# A nanobody against Shewanella nickel superoxide dismutase

The surface this nanobody covers on the Shewanella nickel superoxide dismutase is mostly helical and rich in charged side chains, with a short loop and some valine-bearing strands alongside.

Target sequence: MLAKILSQIDRRAPFATVAAHCDIPCKIYDPITAQLAVLTMIRMVDLLEELPAFESMSSNQQAQFIRLIAEKEQHGHKVKDEIRVIWGDYIKQPQLDSYPELHELVHSIMLLASKAKQHIDRTITIELLEKVNRFAEIFWLSKGIAVYVATSPYPPTEKLVYPKLES

Starting nanobody: QVQLQESGGGLVQAGGSLRLSCAASGTIISDIEMGWYRQAPGKQREWVAGISLIDYKLYADFVKGRFTISRDNAKNTVFLQMNSLKPEDTAVYYCNRRGDDEEGDGDPWGKGTQVTVSS

All structures and outcomes here come from computation, so they are plausible but untested predictions. Numbering runs sequentially along each chain, without an antibody scheme. Each round mutates the template, meaning the best binder so far.

## Round 1

We begin with p.Glu33Pro in CDR1 and p.Leu58Asp in CDR2. Binder Glu33 forms a salt bridge with target Arg134 but lies near the acids Glu101 and Glu137; Leu58 rests against target Glu101. With these mutations applied, binding is presumably much reduced. No reliable pose emerges. Proline cannot make the salt bridge, and aspartate would bring another negative charge toward Glu101.

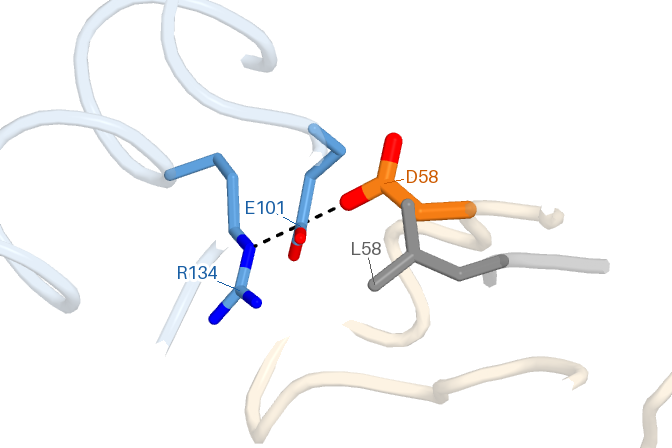
The p.Leu58Asp site with target Glu101 and Arg134, showing the old side chain in gray, the new in orange and target residues in blue. The close-ups each come from a single predicted structure, whose polar contacts are dashed; a bond that most other predictions lack is treated as absent in the text.

## Round 2

Next, p.Glu33Arg reverses the charge facing target Arg134, while p.Ser52Thr alters a CDR2 serine hydrogen-bonded to target Glu137. For predicted binding, the pair is strongly detrimental. The binder's placement becomes uncertain, perhaps because the two arginines repel or threonine's methyl crowds the site.

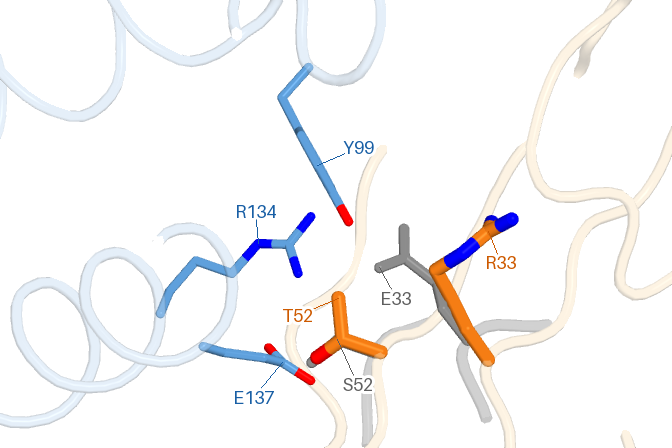
Mutations p.Glu33Arg and p.Ser52Thr, overlaid on the template's pose, with target Tyr99, Arg134 and Glu137.

## Round 3

In CDR2, p.Ser52Tyr replaces the partner of target Glu137, and p.Tyr56Asp removes a ring lying against target Arg134. Relative to the template, this seems to disfavor complex formation heavily. The model finds no convincing arrangement. Aspartate could pair with arginine but offers little packing surface, and tyrosine may be too large at 52.

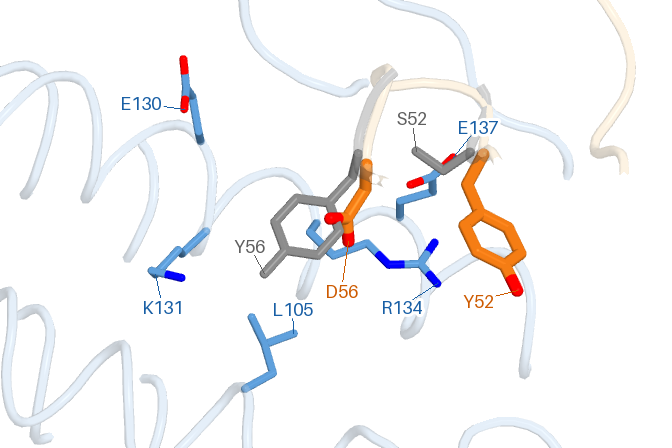
Mutations p.Tyr56Asp and p.Ser52Tyr on the template's pose, with target Lys131, Arg134 and Glu137.

## Round 4

Here p.Glu33Val and p.Leu58Ile change the neighbors of target Arg134 and Glu101, and p.Asp100Ile changes a CDR3 residue with no stable contact. The predicted takeaway is that binding deteriorates sharply. There is no dependable pose to inspect, though valine could offer Arg134 no polar partner.

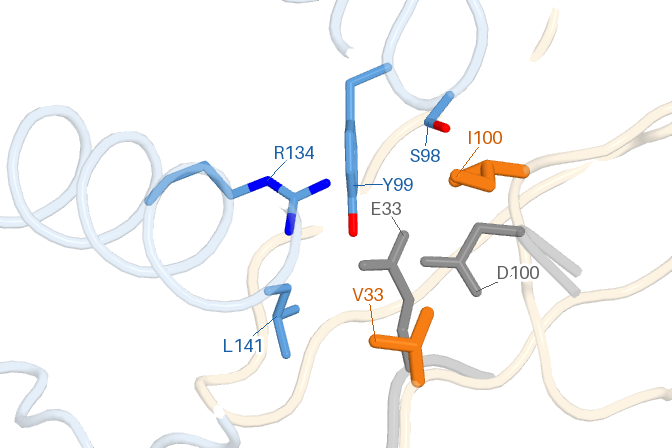
Mutations p.Glu33Val and p.Asp100Ile on the template's pose, with target Tyr99, Arg134 and Leu141.

## Round 5

This round combines p.Leu58Pro with p.Arg98Leu in CDR3. Both old residues meet target Glu101, Leu58 by packing and Arg98 by a salt bridge, although Arg98 also lies near target Arg134. Predicted affinity falls far below the template's. The docking is unresolved; leucine gives up a polar link to Glu101, and proline may distort the binder's backbone.

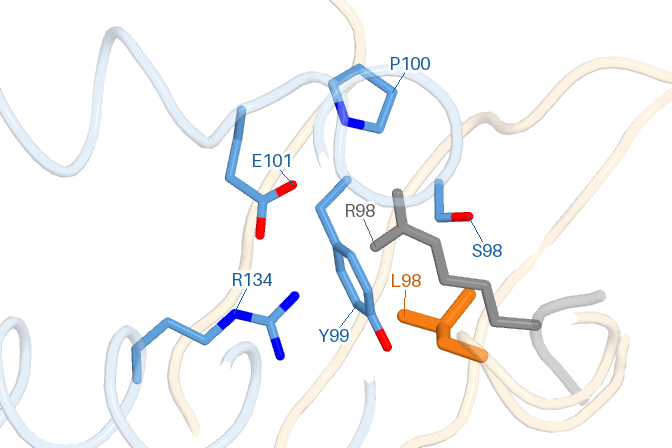
The p.Arg98Leu site with target Tyr99, Glu101 and Arg134.

## Round 6

With p.Ile32Tyr we change a CDR1 residue lacking steady contacts, and with p.Leu58Ala we shorten the side chain against target Glu101. The computed binding verdict is unfavorable. Neither new residue holds onto the target. Binder Ser52 gains packing on target Arg134, but framework Asp61 approaches target Glu104, and that repulsion or the lost Glu101 contact may be the cost.

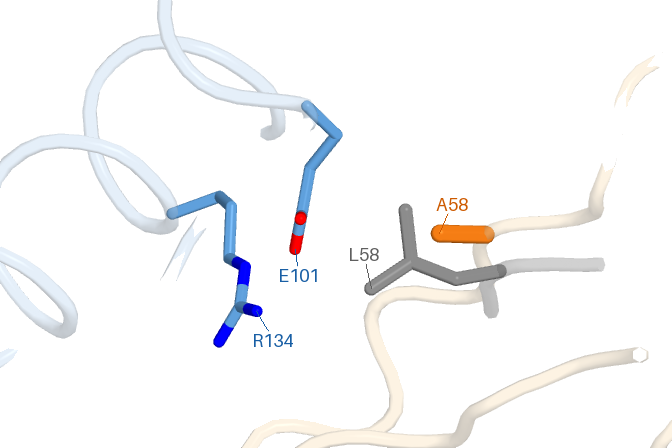
The p.Leu58Ala site with target Glu101 and Arg134.

## Round 7

Now come p.Ser52Lys, p.Ile54Asp and p.Tyr56Ala. Ser52 bonds to target Glu137, Tyr56 leans on target Arg134, and Ile54 nestles among target Asn133, Glu137, Val149 and Val161. With all three applied, binding is presumably far weaker. No credible complex forms in the model. Putting a carboxylate between valines and another acid is likely costly, though the other mutations may contribute.

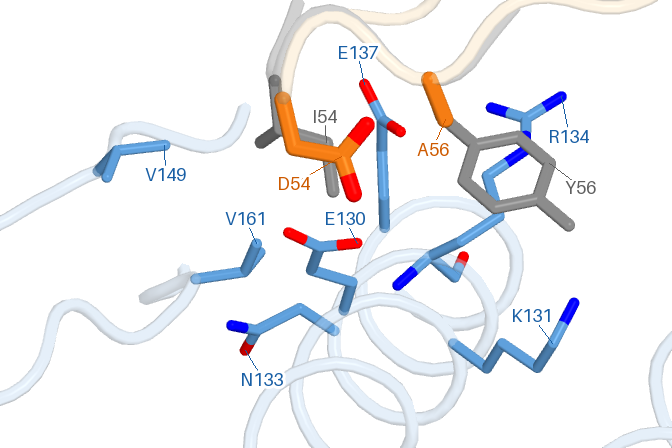
Mutations p.Ile54Asp and p.Tyr56Ala on the template's pose, with target Arg134, Glu137, Val149 and Val161.

## Round 8

The mutations are p.Glu33Ile, p.Leu53Ile and p.Tyr56Phe. Glu33 and Tyr56 both engage target Arg134, while Leu53, in CDR2, touches target Val147 and makes a backbone hydrogen bond with Glu137. For modelled binding, the set is highly detrimental. The pose is too uncertain to read. Even the two conservative swaps could matter, since one adds branching beside the backbone and the other removes a hydroxyl.

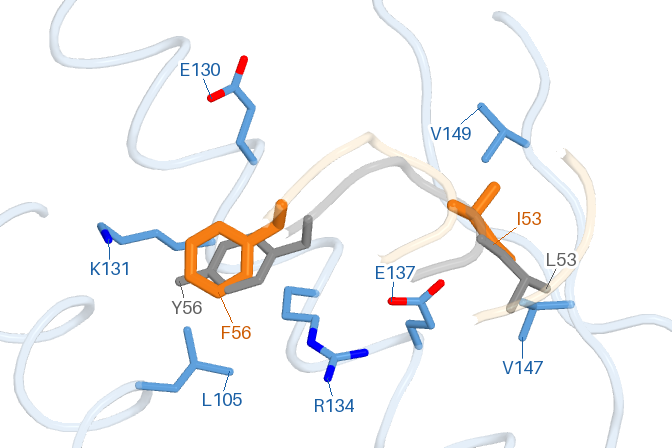
Mutations p.Tyr56Phe and p.Leu53Ile with target Lys131, Arg134, Glu137 and Val147.

## Round 9

Here p.Ser52Gly and p.Tyr56Asn replace the partners of target Glu137 and Arg134, while p.Asp100Tyr alters a residue without a lasting contact. Compared with the template, these seem to disfavor the complex strongly. The binder finds no settled position, plausibly because CDR2 loses a hydroxyl and a ring together.

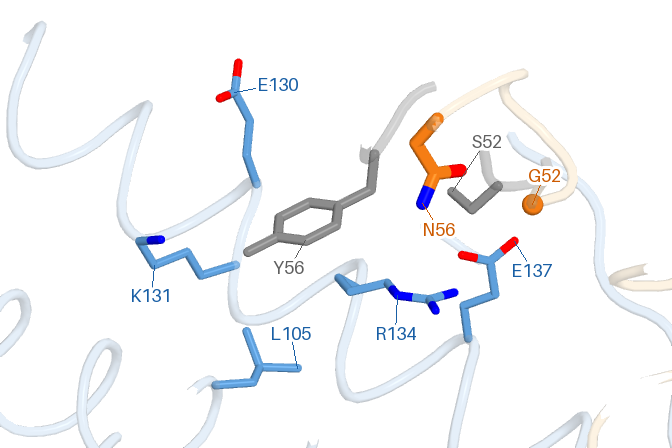
Mutations p.Tyr56Asn and p.Ser52Gly with target Lys131, Arg134 and Glu137.

## Round 10

Next, p.Glu33Gln neutralizes the acid paired with target Arg134, and p.Leu58Ser puts a small polar residue where leucine meets target Glu101. The upshot is that predicted binding improves greatly, and this becomes the template.

Gln33 hydrogen-bonds to target Tyr99 and Arg134 and packs against Tyr99 and Leu141, while Ser58 still touches Glu101. Binder Ser52 gains contact with target Arg134, and framework Trp47 with target Pro100 and Glu101. The amide probably keeps a partner for Arg134 without repelling the nearby acids, but the two mutations' contributions cannot be separated.

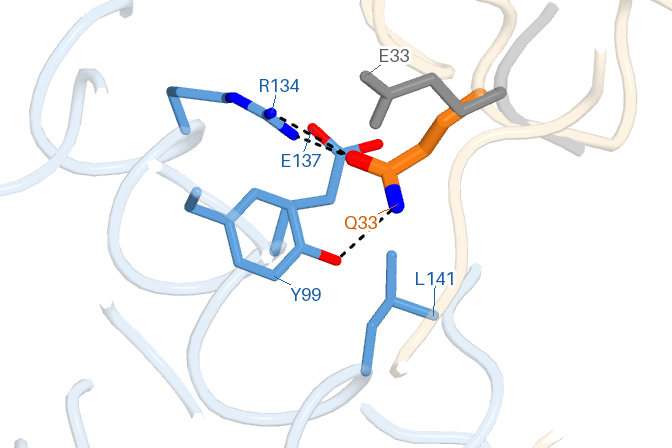
The p.Glu33Gln site with target Tyr99, Arg134, Glu137 and Leu141.

## Round 11

With p.Gln33Phe we replace the amide bonded to target Tyr99 and Arg134, and with p.Asp100Phe a residue that only grazes target Leu141 and Gly144. Expected affinity is greatly diminished versus the template. No trustworthy pose remains. Phenylalanine cannot make the amide's hydrogen bonds, and either ring may be too bulky.

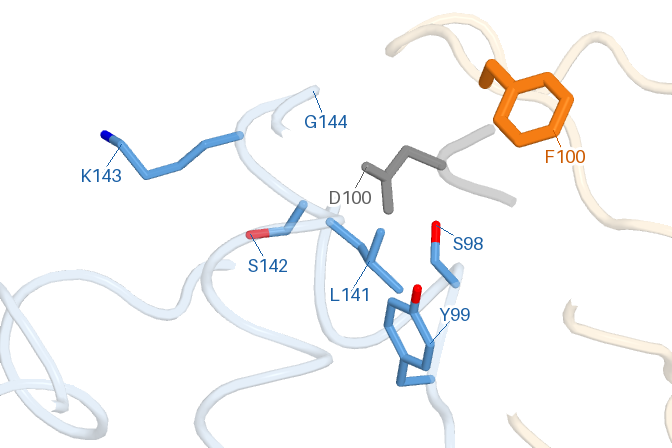
Mutation p.Asp100Phe on the template's pose, with target Ser98, Leu141 and Gly144.

## Round 12

This round brings p.Leu53Val, p.Ile54Leu and p.Tyr56Trp. In the current template, Leu53 packs and bonds with target Glu137, and Ile54 touches target Asn133, Arg134 and Val161. Tyr56 lies along target Leu105, Glu130, Lys131 and Arg134, hydrogen-bonding to Lys131. The modelled verdict is very unfavorable.

Val53 keeps only the backbone bond, Leu54 adds target Val149, and Trp56 loses Glu130 and the Lys131 bond. Binder Trp47 also slips off target Glu101. These losses suggest that hydrophobicity cannot substitute for the right shape and hydroxyl.

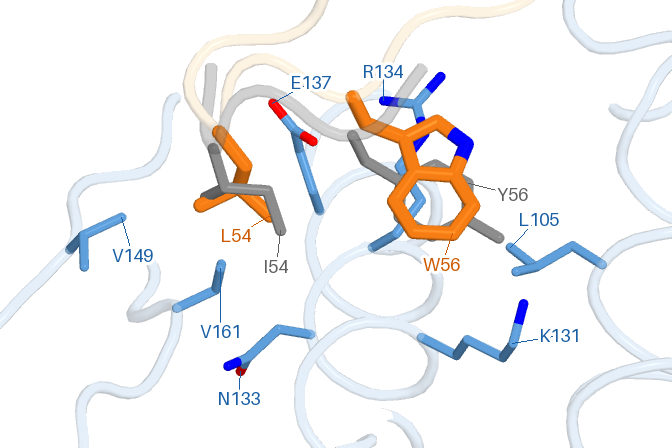
Mutations p.Ile54Leu and p.Tyr56Trp with target Lys131, Arg134, Val149 and Val161.

## Round 13

Now p.Ser52Arg and p.Leu53His change two residues bonded to target Glu137, and p.Asp100Glu lengthens the acid skimming target Leu141. With these in place, binding is presumably much reduced. The model cannot place the binder with confidence. Arginine might complement Glu137, but it needs far more room than serine and would sit beside target Arg134.

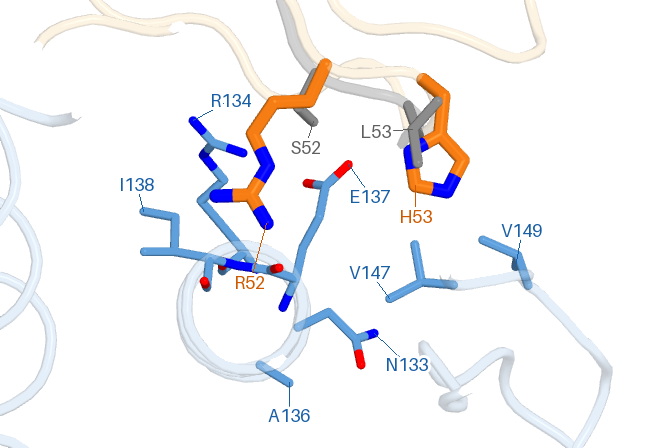
Mutations p.Ser52Arg and p.Leu53His on the template's pose, with target Arg134, Glu137 and Val147.

## Round 14

In CDR3 we have p.Arg98Tyr, p.Asp100Val and p.Asp101Leu. Binder Arg98 pairs with target Glu101, bonds to the Ser98 backbone and touches Tyr99, but sits near target Arg134. The two aspartates make only glancing contacts. For predicted binding, the trio is beneficial, and it carries forward.

Binder Tyr98 packs along target Tyr99, Pro100 and Glu101 and hydrogen-bonds to Glu101. Val100 makes a backbone hydrogen bond with target Ser98, and Leu101 reaches target Ser142. CDR2 gains a backbone bond from Ile54 to target Glu137 but sheds a little packing. Together, the mutations probably help by trading poorly placed charges for closer contact.

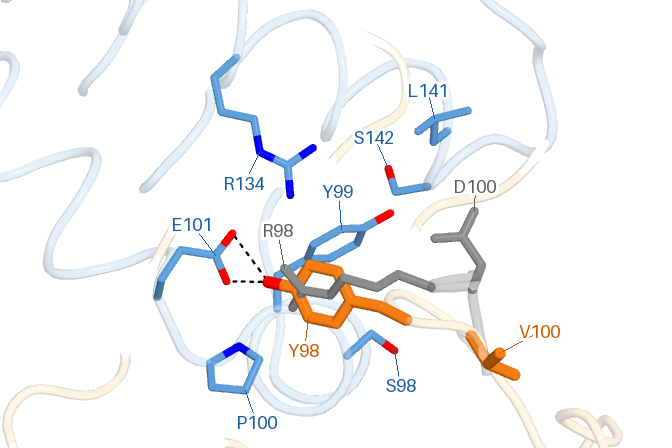
Mutations p.Arg98Tyr and p.Asp100Val with target Ser98, Tyr99, Pro100 and Glu101.

## Round 15

Here p.Ile28Leu changes a CDR1 residue with no regular target contact, and p.Leu101Ile reshapes the side chain on target Ser142. Relative to the template, the pair seems to favor complex formation, so both are kept. Leu28 still makes no steady contact, whereas binder Ile101 adds target Pro94 and Gln95. That broader packing is the likelier explanation, though it is not tested alone.

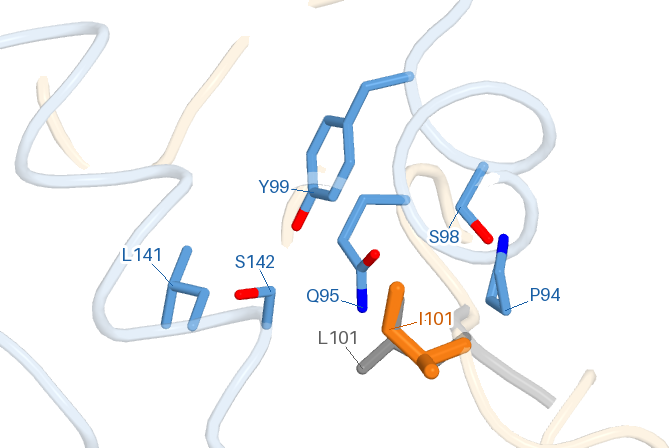
The p.Leu101Ile site with target Pro94, Gln95 and Ser142.

## Round 16

With p.Ile54Val we trim the side chain among target Asn133, Glu137, Val149 and Val161. With p.Ser58Thr we add a methyl to a serine now hydrogen-bonded to target Glu101. The takeaway from the model is that binding deteriorates sharply. Val54 no longer reaches Asn133 or Val161, Thr58 loses the hydrogen bond, and binder Tyr98 stops packing on Glu101. The fit appears sensitive to single methyl groups.

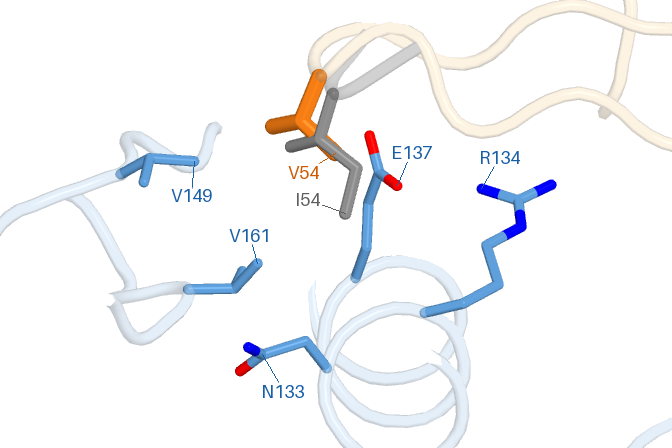
The p.Ile54Val site with target Asn133, Glu137, Val149 and Val161.

## Round 17

Next, p.Gln33Glu restores the acid where glutamine bonds to target Tyr99 and Arg134, and p.Ser58Ala removes the hydroxyl bonded to target Glu101. Predicted affinity is diminished versus the template. Glu33 bonds to Tyr99 and regains the salt bridge but again lies near target Glu137, while Ala58 merely packs. CDR3 loses its hold on target Pro94, Gln95 and Ser98. The salt bridge apparently does not offset the repulsion and lost contacts.

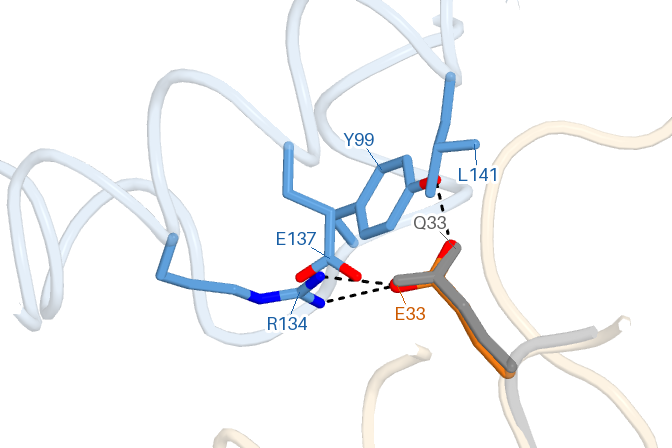
The p.Gln33Glu site with target Tyr99, Arg134, Glu137 and Leu141.

## Round 18

The mutations are p.Gln33Leu, p.Leu53Asn and p.Tyr59Asn. Gln33 bonds to target Tyr99 and Arg134, Leu53 bonds to target Glu137 through the backbone, and both touch target Leu141. Tyr59, in CDR2, just brushes target Glu104. The computed verdict is strongly unfavorable. No clear pose results, perhaps because 33 loses its polar group and 53 its hydrophobic one.

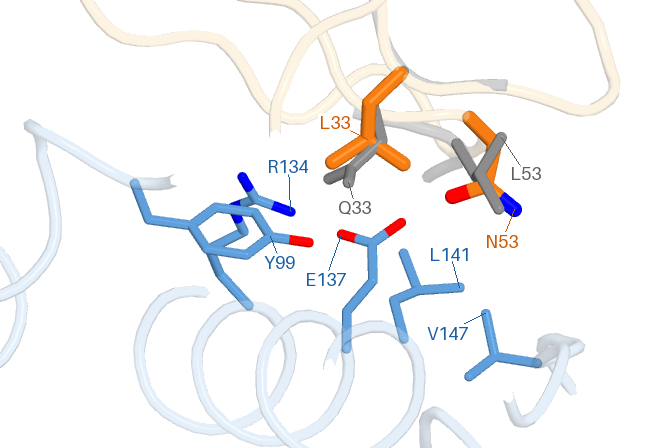
Mutations p.Gln33Leu and p.Leu53Asn on the template's pose, with target Tyr99, Arg134, Glu137 and Leu141.

## What this target wants

The best design is the round 15 template, with a confidently modelled interface and predicted binding far better than at the start. It carries p.Ile28Leu, p.Glu33Gln, p.Leu58Ser, p.Arg98Tyr, p.Asp100Val and p.Asp101Ile.

Its sequence: QVQLQESGGGLVQAGGSLRLSCAASGTLISDIQMGWYRQAPGKQREWVAGISLIDYKSYADFVKGRFTISRDNAKNTVFLQMNSLKPEDTAVYYCNRYGVIEEGDGDPWGKGTQVTVSS

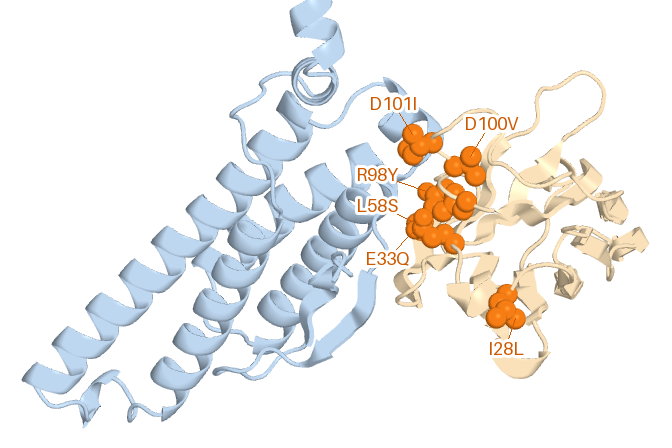
The whole final complex, with the target pale blue, the binder pale orange and side chains that differ from the start as orange spheres.

Around target Glu101, Arg134 and Glu137, where opposite charges sit close together, the predictions favor neutral hydrogen-bonding side chains on the binder: Gln33, Ser52, Ser58 and Tyr98. They also favor keeping CDR2's Leu53 against target Leu141, Ile54 against Val149 and Val161, and Tyr56 on Lys131 and Arg134. At binder 100 and 101, they favor branched hydrophobic residues, which meet target Pro94, Gln95, Ser98 and Ser142. The framework contributes Trp47, on target Pro100 and Glu101, and Lys64, salt-bridged to target Glu104.

The predictions argue against charged or hydrophobic residues at binder 33, anything larger than serine at 58, and substitutions at 52, 53, 54 or 56, even conservative ones. Because every round combines mutations, these preferences are firmer as a set than one by one.